# Substitutions in a nanobody against an ACB domain-containing protein

The starting design was a 126-residue nanobody modelled against an ACB domain-containing protein from Clavicipitaceae.

Starting design: QVQLQESGGGLVQAGGSLRLSCAASERDVIIKTYGWFRQGPGKEREFAAAIDLSDGSTYYADSVKGRFTISRDNDKNTVYLQMNSLKPDDTAVYYCAAAPPYVAVNPYNPKSYNYWGQGTQVTVSS

Target: MPAKPFTPTDNEAFNQAVAAANKFSDEGVQVSKDDQLRLYGLFKFSIGEEAPKGGLFDPTRRYMYDAYKKVVDEGKTVKEAQDEYVALVDKLKASGDKA

Co-folded model of the target and the binder:
């Protein structure tokens, strides 16, 4: 079965932030565990996908599901989640890339 | 920075089995996707298998379906590739690759993966 690729949204700023986050490792940007999970939760919500719940005995899946559920529980719109994702990516990039 | 350590390679007779392991050395990084890629003599690196830890989805190249199984160990940032019914054409260096949860991953594409191991040799004799 083919994988489900990222489909760009109509929010170009968000699409560009996703591309920037994909480069963090290559650019030496440090991303804490909390920020990794926050980005994941915001990402899943921003693209209209639910994070999988199953595997309660799998801590990695549980941490990722909880990060998504936190975004849901905050009551954000998709646009608000996209904006927060962009802001977090910009913050992380700036802390690692001061000109 | 994540470092991946492959193990379990070696020499095996055709029809035999091997189990490869890939362990992540950095405990402060979360891995969402693991992939296995292989490079045979005189060939390009090609996709073999991947697992998305967020939903348990697995992906396989057509050449290994039904013979290889990717799985993970709970709580240890370790994944396995069980290789059964090995053929001489499976001879290759096998590389583990990984991507964090915030990367949009195409599991078949090596460019989607941020972290790579050094590789482990698998040799299948006829």
């Amino acid at each position: 079965m083919p994988a489900k690729p990222f489909t760009p949204t109509d929010n170009e700023a968000f699409n560009q932030a996703v591309a920037a986050a994909n480069k963090f490792s290559d650019e030496g940007v440090q991303v804490s565990k909390d920020d990794q999970l926050r980005l994941y939760g915001l990402f899943k919500f921003s693209i209209g996908e639910e994070a999988p719940k199953g595997g309660l005995f799998d801590p990695t899946r549980r941490y990722m599901y909880d990060a998504y559920k936190k975004v849901v529980d905050e009551g954000k719109t998709v646009k608000e989640a996209q904006d927060e994702y962009v802001a977090l990516v910009d913050k992380l990039k700036a802390s690692g890339d001061k000109a | 920075q994540v470092q991946l350590q492959e193990s379990g390679g070696g020499l095996v007779q055709a029809g035999g089995s091997l189990r490869l392991s890939c362990a992540a050395s950095e405990r402060d990084v979360i891995i969402k996707t693991y992939g296995w890629f292989r490079q045979g003599p005189g060939k390009e690196r090609e996709f073999a298998a991947a697992i998305d830890l967020s939903d348990g989805s697995t992906y396989y190249a057509d050449s290994v379906k039904g013979r290889f199984t990717i799985s993970r160990d709970n709580d240890k940032n370790t994944v396995y590739l069980q290789m059964n019914s090995l053929k001489p054409d499976d001879t290759a260096v096998y590389y583990c690759a990984a991507a964090p949860p915030y990367v949009a991953v195409n599991p078949y594409n090596p460019k989607s993966y941020n972290y790579w191991g050094q590789g482990t040799q698998v040799t299948v004799s006829s």

Every structure here was predicted, and every effect on binding was a computed judgement of the interface, with nothing measured. Residues are numbered sequentially along each chain, without an antibody numbering scheme.

All three binding loops met a largely helical surface. In CDR3, Tyr102 lay among target Ala21, Phe24, Val31, Gln36 and Leu39, with Pro101 against target Gln36, Tyr40 and Met64. In CDR1, Ile30 rested on target Lys33 and Leu37. CDR2 reached target Pro52, Thr60 and Met64, while framework Arg72 formed a salt bridge with target Asp58.

Each step made substitutions in the template, meaning the best binder so far.

## Step 1: serine in place of Asp28, phenylalanine in place of Asp55

Scoring this pair suggested unchanged binding, so the template stood. Ser28 gained a backbone hydrogen bond to target Gln36, while Phe55 only grazed target Pro52, where aspartate had rested. Small gains and losses may have cancelled.

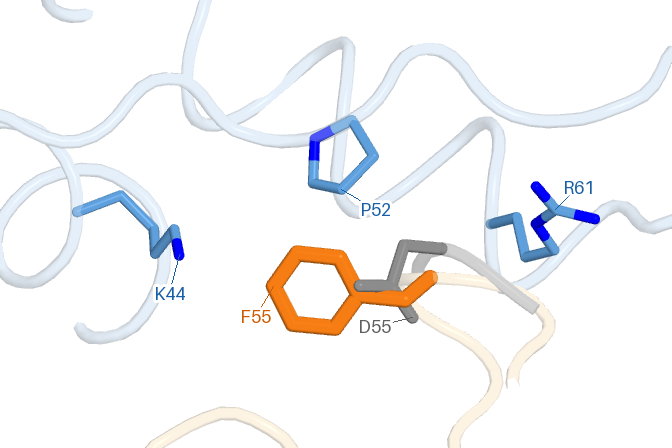
Phenylalanine (new, orange) in place of Asp55 (old, gray), with target Lys44, Pro52 and Arg61 in blue. Dashes in these pictures mark polar contacts in a single prediction; the discussion ignores those that don't recur across predictions.

## Step 2: phenylalanine in place of Ile30

With this substitution, predicted binding went down. The ring kept isoleucine's contacts and added target Tyr63, but binder Pro101 lost target Gln36. The extra bulk may have shifted the neighbouring loop, and Ile30 was retained.

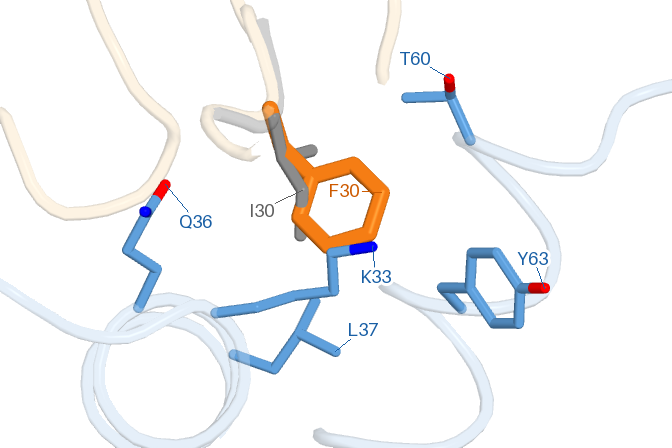
Phenylalanine in place of Ile30, with target Lys33, Leu37 and Tyr63.

## Step 3: phenylalanine in place of Val29

Introduced into the template, this substitution produced no net change in modelled binding and was set aside. Phe29 leaned on target Gln36, which valine had only brushed, but that contact apparently added little.

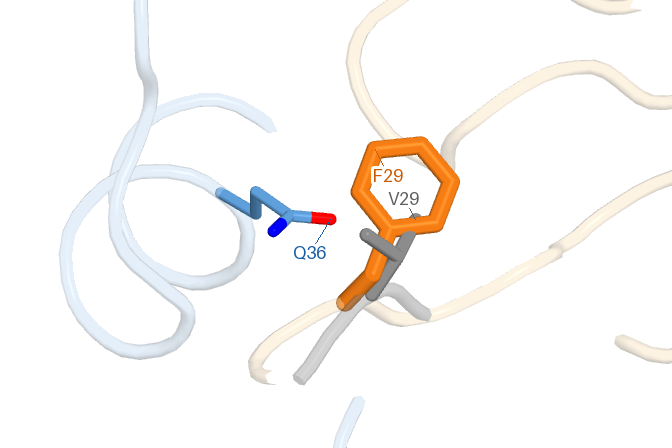
Phenylalanine in place of Val29, with target Gln36.

## Step 4: isoleucine in place of Val29, arginine in place of Tyr102

Judged against the template, this variant's predicted hold was far looser. The binder could not be placed reliably, so its contacts were unknown. A charged arginine plausibly suited tyrosine's largely nonpolar pocket poorly, although the two substitutions were not separated.

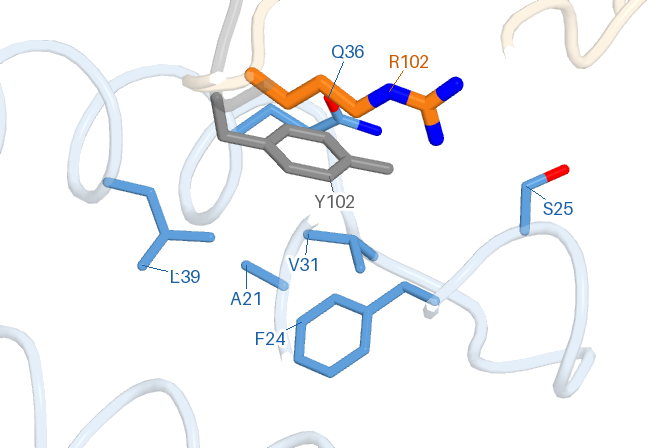
Arginine in place of Tyr102, with target Ala21, Phe24 and Leu39.

## Step 5: proline in place of Ala104

This substitution improved predicted affinity and entered the template. Alanine had touched target Phe6 and made a backbone hydrogen bond to target Asn22. Proline gave up that bond but nestled against target Phe6, Val18 and Phe43. Its ring probably filled this hydrophobic patch better, and may also have stiffened CDR3.

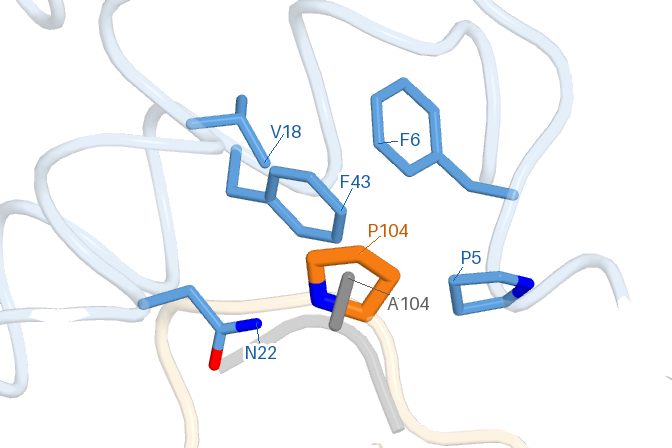
Proline in place of Ala104, with target Phe6, Val18 and Phe43.

## Step 6: glutamate in place of Asp28, alanine in place of Pro104

The prediction was that this pair weakened binding. Glu28 kept aspartate's backbone hydrogen bond to target Gln36, whereas Ala104 regained target Asn22 and left the hydrophobic patch. Since this reversed step 5, losing proline was the likelier cause.

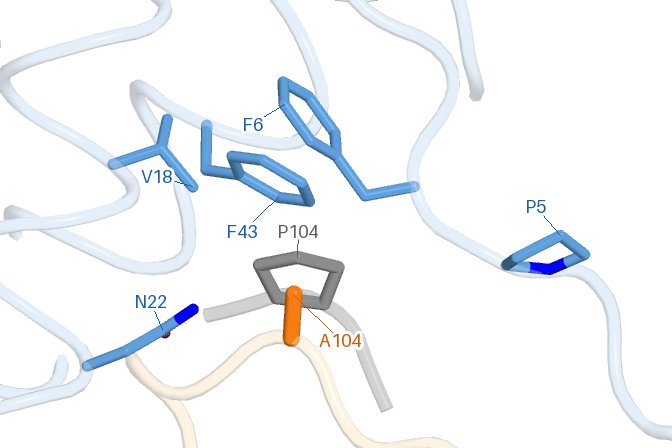
Alanine in place of Pro104, with target Phe6, Asn22 and Phe43.

## Step 7: aspartate in place of Asn114

Scoring this CDR3 substitution suggested poorer binding, and Asn114 stayed. Asparagine had hydrogen-bonded to target Asn22, including its backbone, while aspartate merely lay against target Ser25. An amide can donate hydrogen bonds and a carboxylate cannot, which may have mattered in this template.

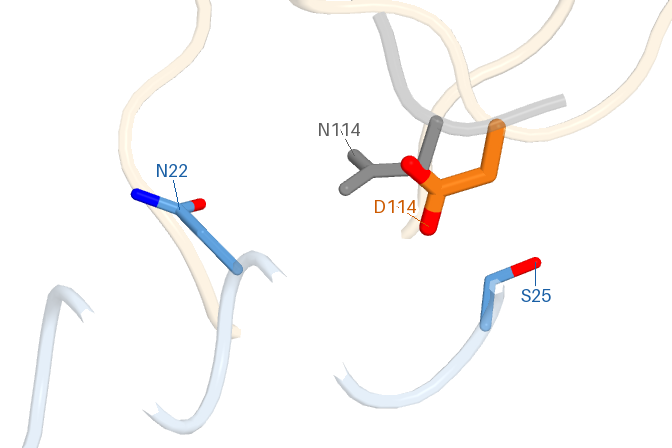
Aspartate in place of Asn114, with target Asn22 and Ser25.

## Step 8: phenylalanine in place of Val29, valine in place of Pro101

With both substitutions, predicted binding went up, and both joined the template. Pro101 had by now touched only target Tyr40; branched, nonpolar valine spanned target Gln36, Tyr40 and Met64. Phe29 again met target Gln36. Its lack of effect in step 3 pointed toward valine, though valine was never tested alone.

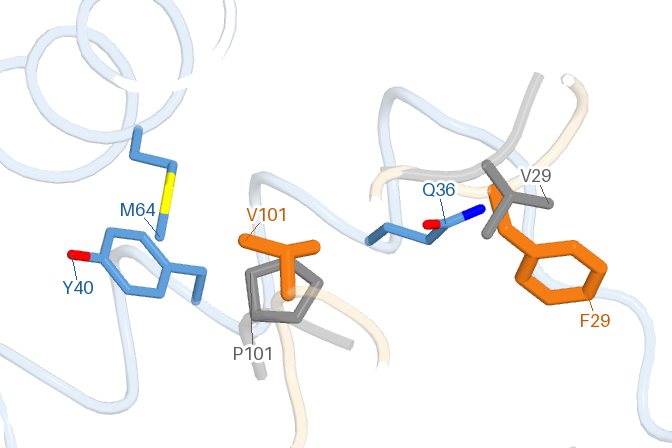
Valine in place of Pro101 and phenylalanine in place of Val29, with target Gln36, Tyr40 and Met64.

## Step 9: aspartate in place of Asn114

Introduced into the new template, aspartate produced no net change in computed binding and was not adopted. Hydrogen bonds to target Asn22 and Ser25 disappeared, but a salt bridge to target Lys4 formed and may have compensated. The same substitution could thus fare differently in different templates.

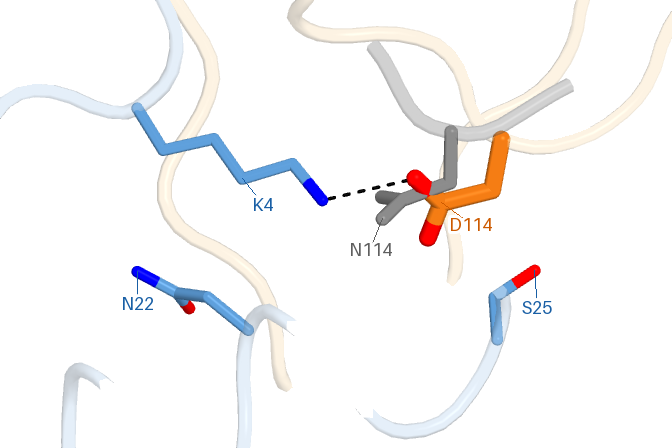
Aspartate in place of Asn114, with target Lys4, Asn22 and Ser25.

## Step 10: glycine in place of Asp55, aspartate in place of Asn114

Against the template, this variant's modelled hold was neither firmer nor looser. Gly55 scarcely reached target Pro52, and Asp114 again lost the hydrogen bonds, now without a salt bridge. New contacts, from binder Leu53 to target Thr60 and binder Asn74 to target Asp58, perhaps offset this. The template stood.

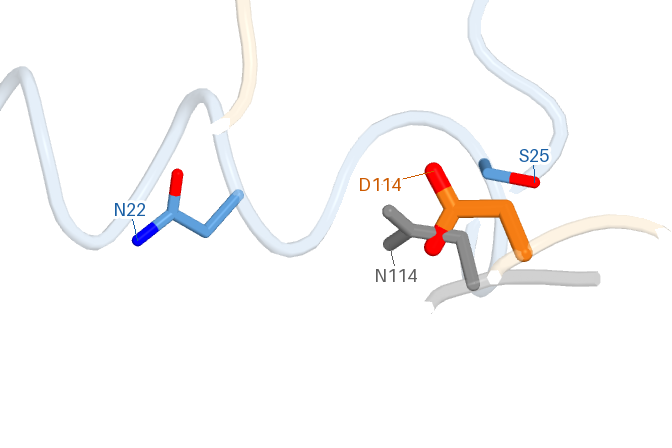
Aspartate in place of Asn114, with target Asn22 and Ser25.

## Step 11: glutamate in place of Asp28, phenylalanine in place of Tyr115

This pair improved predicted affinity and was carried forward. One substitution lengthened an acidic side chain and the other removed a hydroxyl. Glu28 kept the backbone hydrogen bond to target Gln36, and Phe115 stayed on target Ser25, so the contacts did not explain the gain.

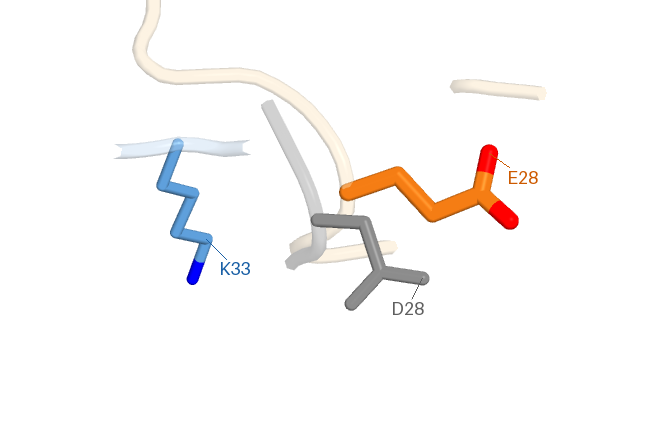
Glutamate in place of Asp28, with target Lys33.

## Step 12: lysine in place of Arg27

The expectation from modelling was that lysine left binding unchanged, so Arg27 remained. Both residues were positively charged and made a backbone hydrogen bond to target Lys33, which probably depended little on the side chain.

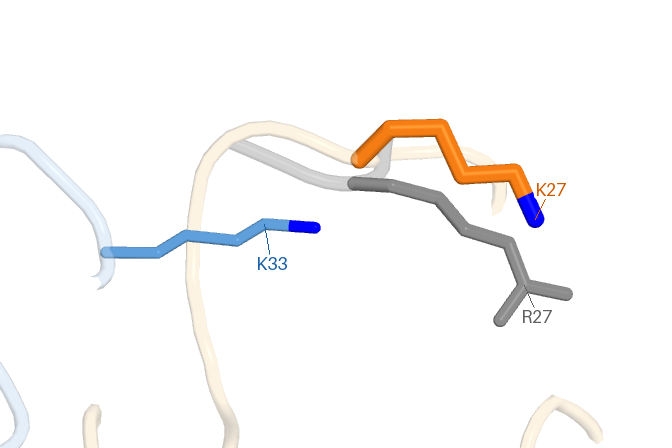
Lysine in place of Arg27, with target Lys33.

## Step 13: glycine in place of Val105, aspartate in place of Asn114

Scoring this pair suggested poorer binding. Binder position 105 only skimmed target Pro5 either way, while Asp114 lost the hydrogen bonds to target Asn22 and Ser25. Glycine may also have loosened the loop beside binder Pro104, which parted from target Pro5, so neither substitution could be singled out.

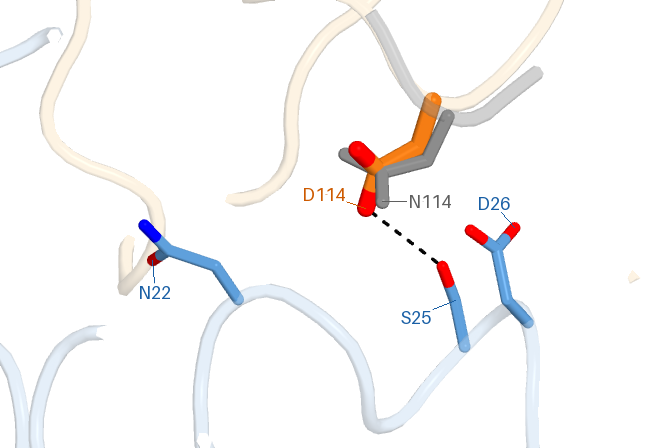
Aspartate in place of Asn114, with target Asn22, Ser25 and Asp26.

## Step 14: glutamate in place of Leu53, tyrosine in place of Asn114

With these substitutions, predicted binding fell sharply. Glu53 kept the backbone hydrogen bond to target Arg61 but brought negative charge near target Asp58. Tyr114 bonded to the backbone of target Ala21 and Asn22, while binder Phe29, Tyr102 and Val103 each lost contact nearby. Repulsion, crowding or both could have been responsible.

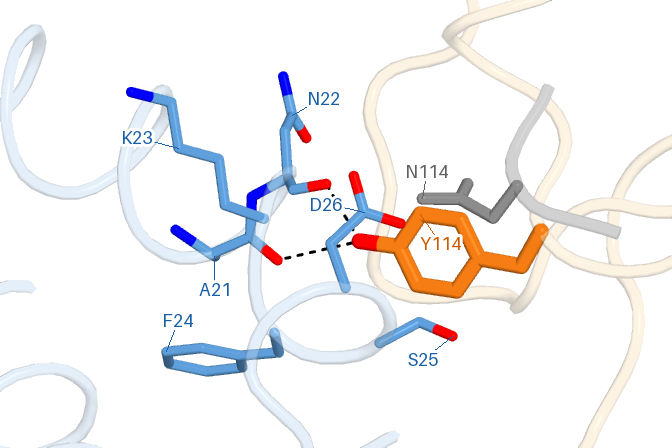
Tyrosine in place of Asn114, with target Ala21, Asn22 and Ser25.

## Step 15: arginine in place of Ser54, valine in place of Tyr102

Introduced into the template, this pair produced a large loss in predicted binding and left the binder's placement uncertain. Ser54 had sat against target Pro52 and Met64, where arginine may not have fitted. Valine was probably too small for tyrosine's pocket, but neither effect was isolated.

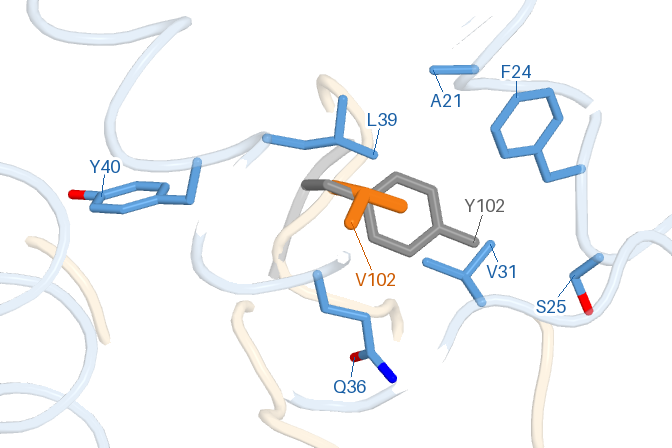
Valine in place of Tyr102, with target Ala21, Phe24, Gln36 and Leu39.

## Step 16: glutamate in place of Tyr108, lysine in place of Phe115

Compared with the template, this variant's predicted hold was far looser. Binder position 108 had no lasting target contact before or after. Lys115 largely withdrew from target Ser25, and binder Asn114 lost its hydrogen bonds. One or both aromatic rings may have supported the shape of CDR3.

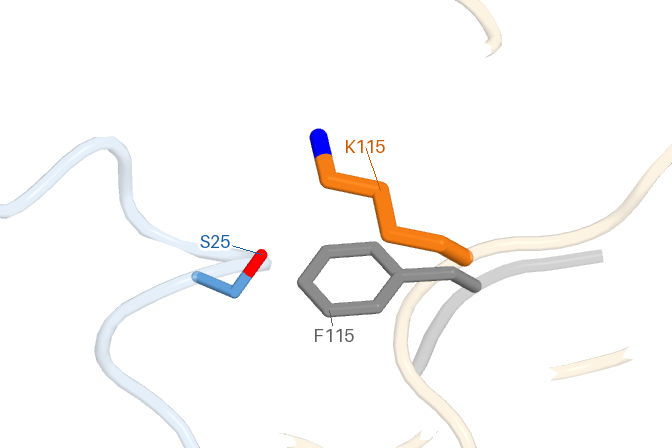
Lysine in place of Phe115, with target Ser25.

## Step 17: isoleucine in place of Leu53, glutamate in place of Asp55

This pair left predicted affinity as it was, and the template stood. Ile53 kept the backbone hydrogen bond to target Arg61 and added packing there and on target Thr60, while Glu55 stayed against target Pro52. Both substitutions preserved side-chain character, which probably explained the tolerance.

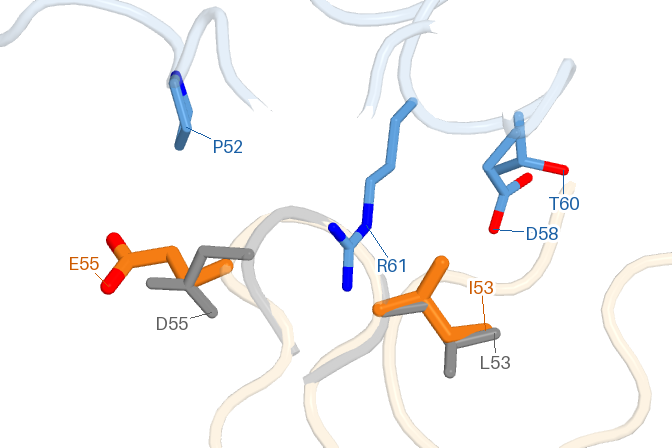
Isoleucine in place of Leu53 and glutamate in place of Asp55, with target Pro52, Thr60 and Arg61.

## Step 18: arginine in place of Lys32, valine in place of Asp55

The prediction was that this pair weakened binding. Arg32 touched target Met64 as lysine had, but Val55 hardly reached target Pro52, and binder Ser54 lost it too. Reduced contact from position 55 had been tolerated in steps 1 and 10, so the cause remained unclear.

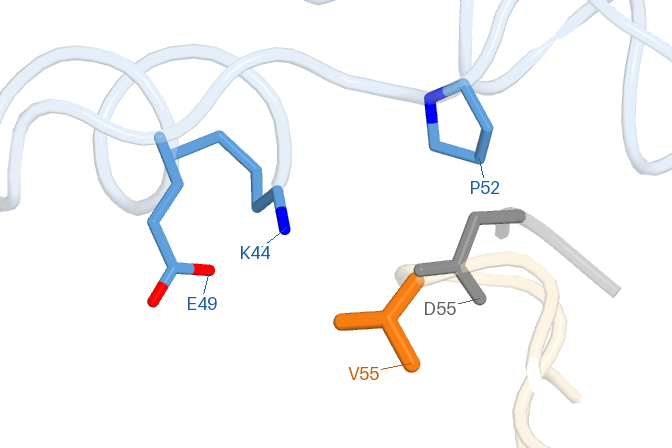
Valine in place of Asp55, with the old binder laid onto the new pose beside target Lys44, Glu49 and Pro52.

## The final design

The best design was the template from step 11, carrying Glu28, Phe29, Val101, Pro104 and Phe115. It was predicted to bind far better than the start, with a confidently modelled interface.

Final design: QVQLQESGGGLVQAGGSLRLSCAASEREFIIKTYGWFRQGPGKEREFAAAIDLSDGSTYYADSVKGRFTISRDNDKNTVYLQMNSLKPDDTAVYYCAAAPVYVPVNPYNPKSYNFWGQGTQVTVSS

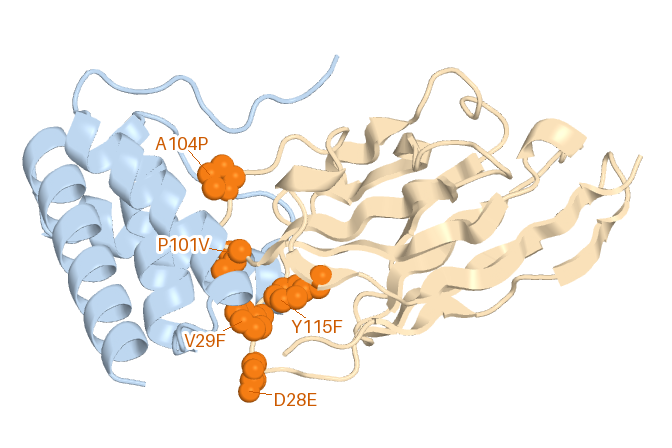
The final complex, with the target pale blue, the binder pale orange and side chains that differ from the start as orange spheres.

## What this target wanted from a binder

The predictions favored an interface carried by CDR3. They paired binder Val101 with target Gln36, Tyr40 and Met64, aromatic Tyr102 with the pocket around target Phe24 and Leu39, and compact, nonpolar Pro104 with target Phe6, Val18 and Phe43. Near target Asn22 and Ser25, they favored a small hydrogen-bonding amide at binder position 114 and an aromatic ring at 115. In CDR1, aliphatic Ile30 fared better than phenylalanine against target Lys33 and Leu37, while binder positions 27, 53 and 55 tolerated conservative substitutions.

The largest predicted losses came from variants that replaced binder Tyr102, put charges at 108 and 115, or combined an acid at 53 with a bulky ring at 114. Each involved paired substitutions, so the predictions argued against those combinations more firmly than against any single residue.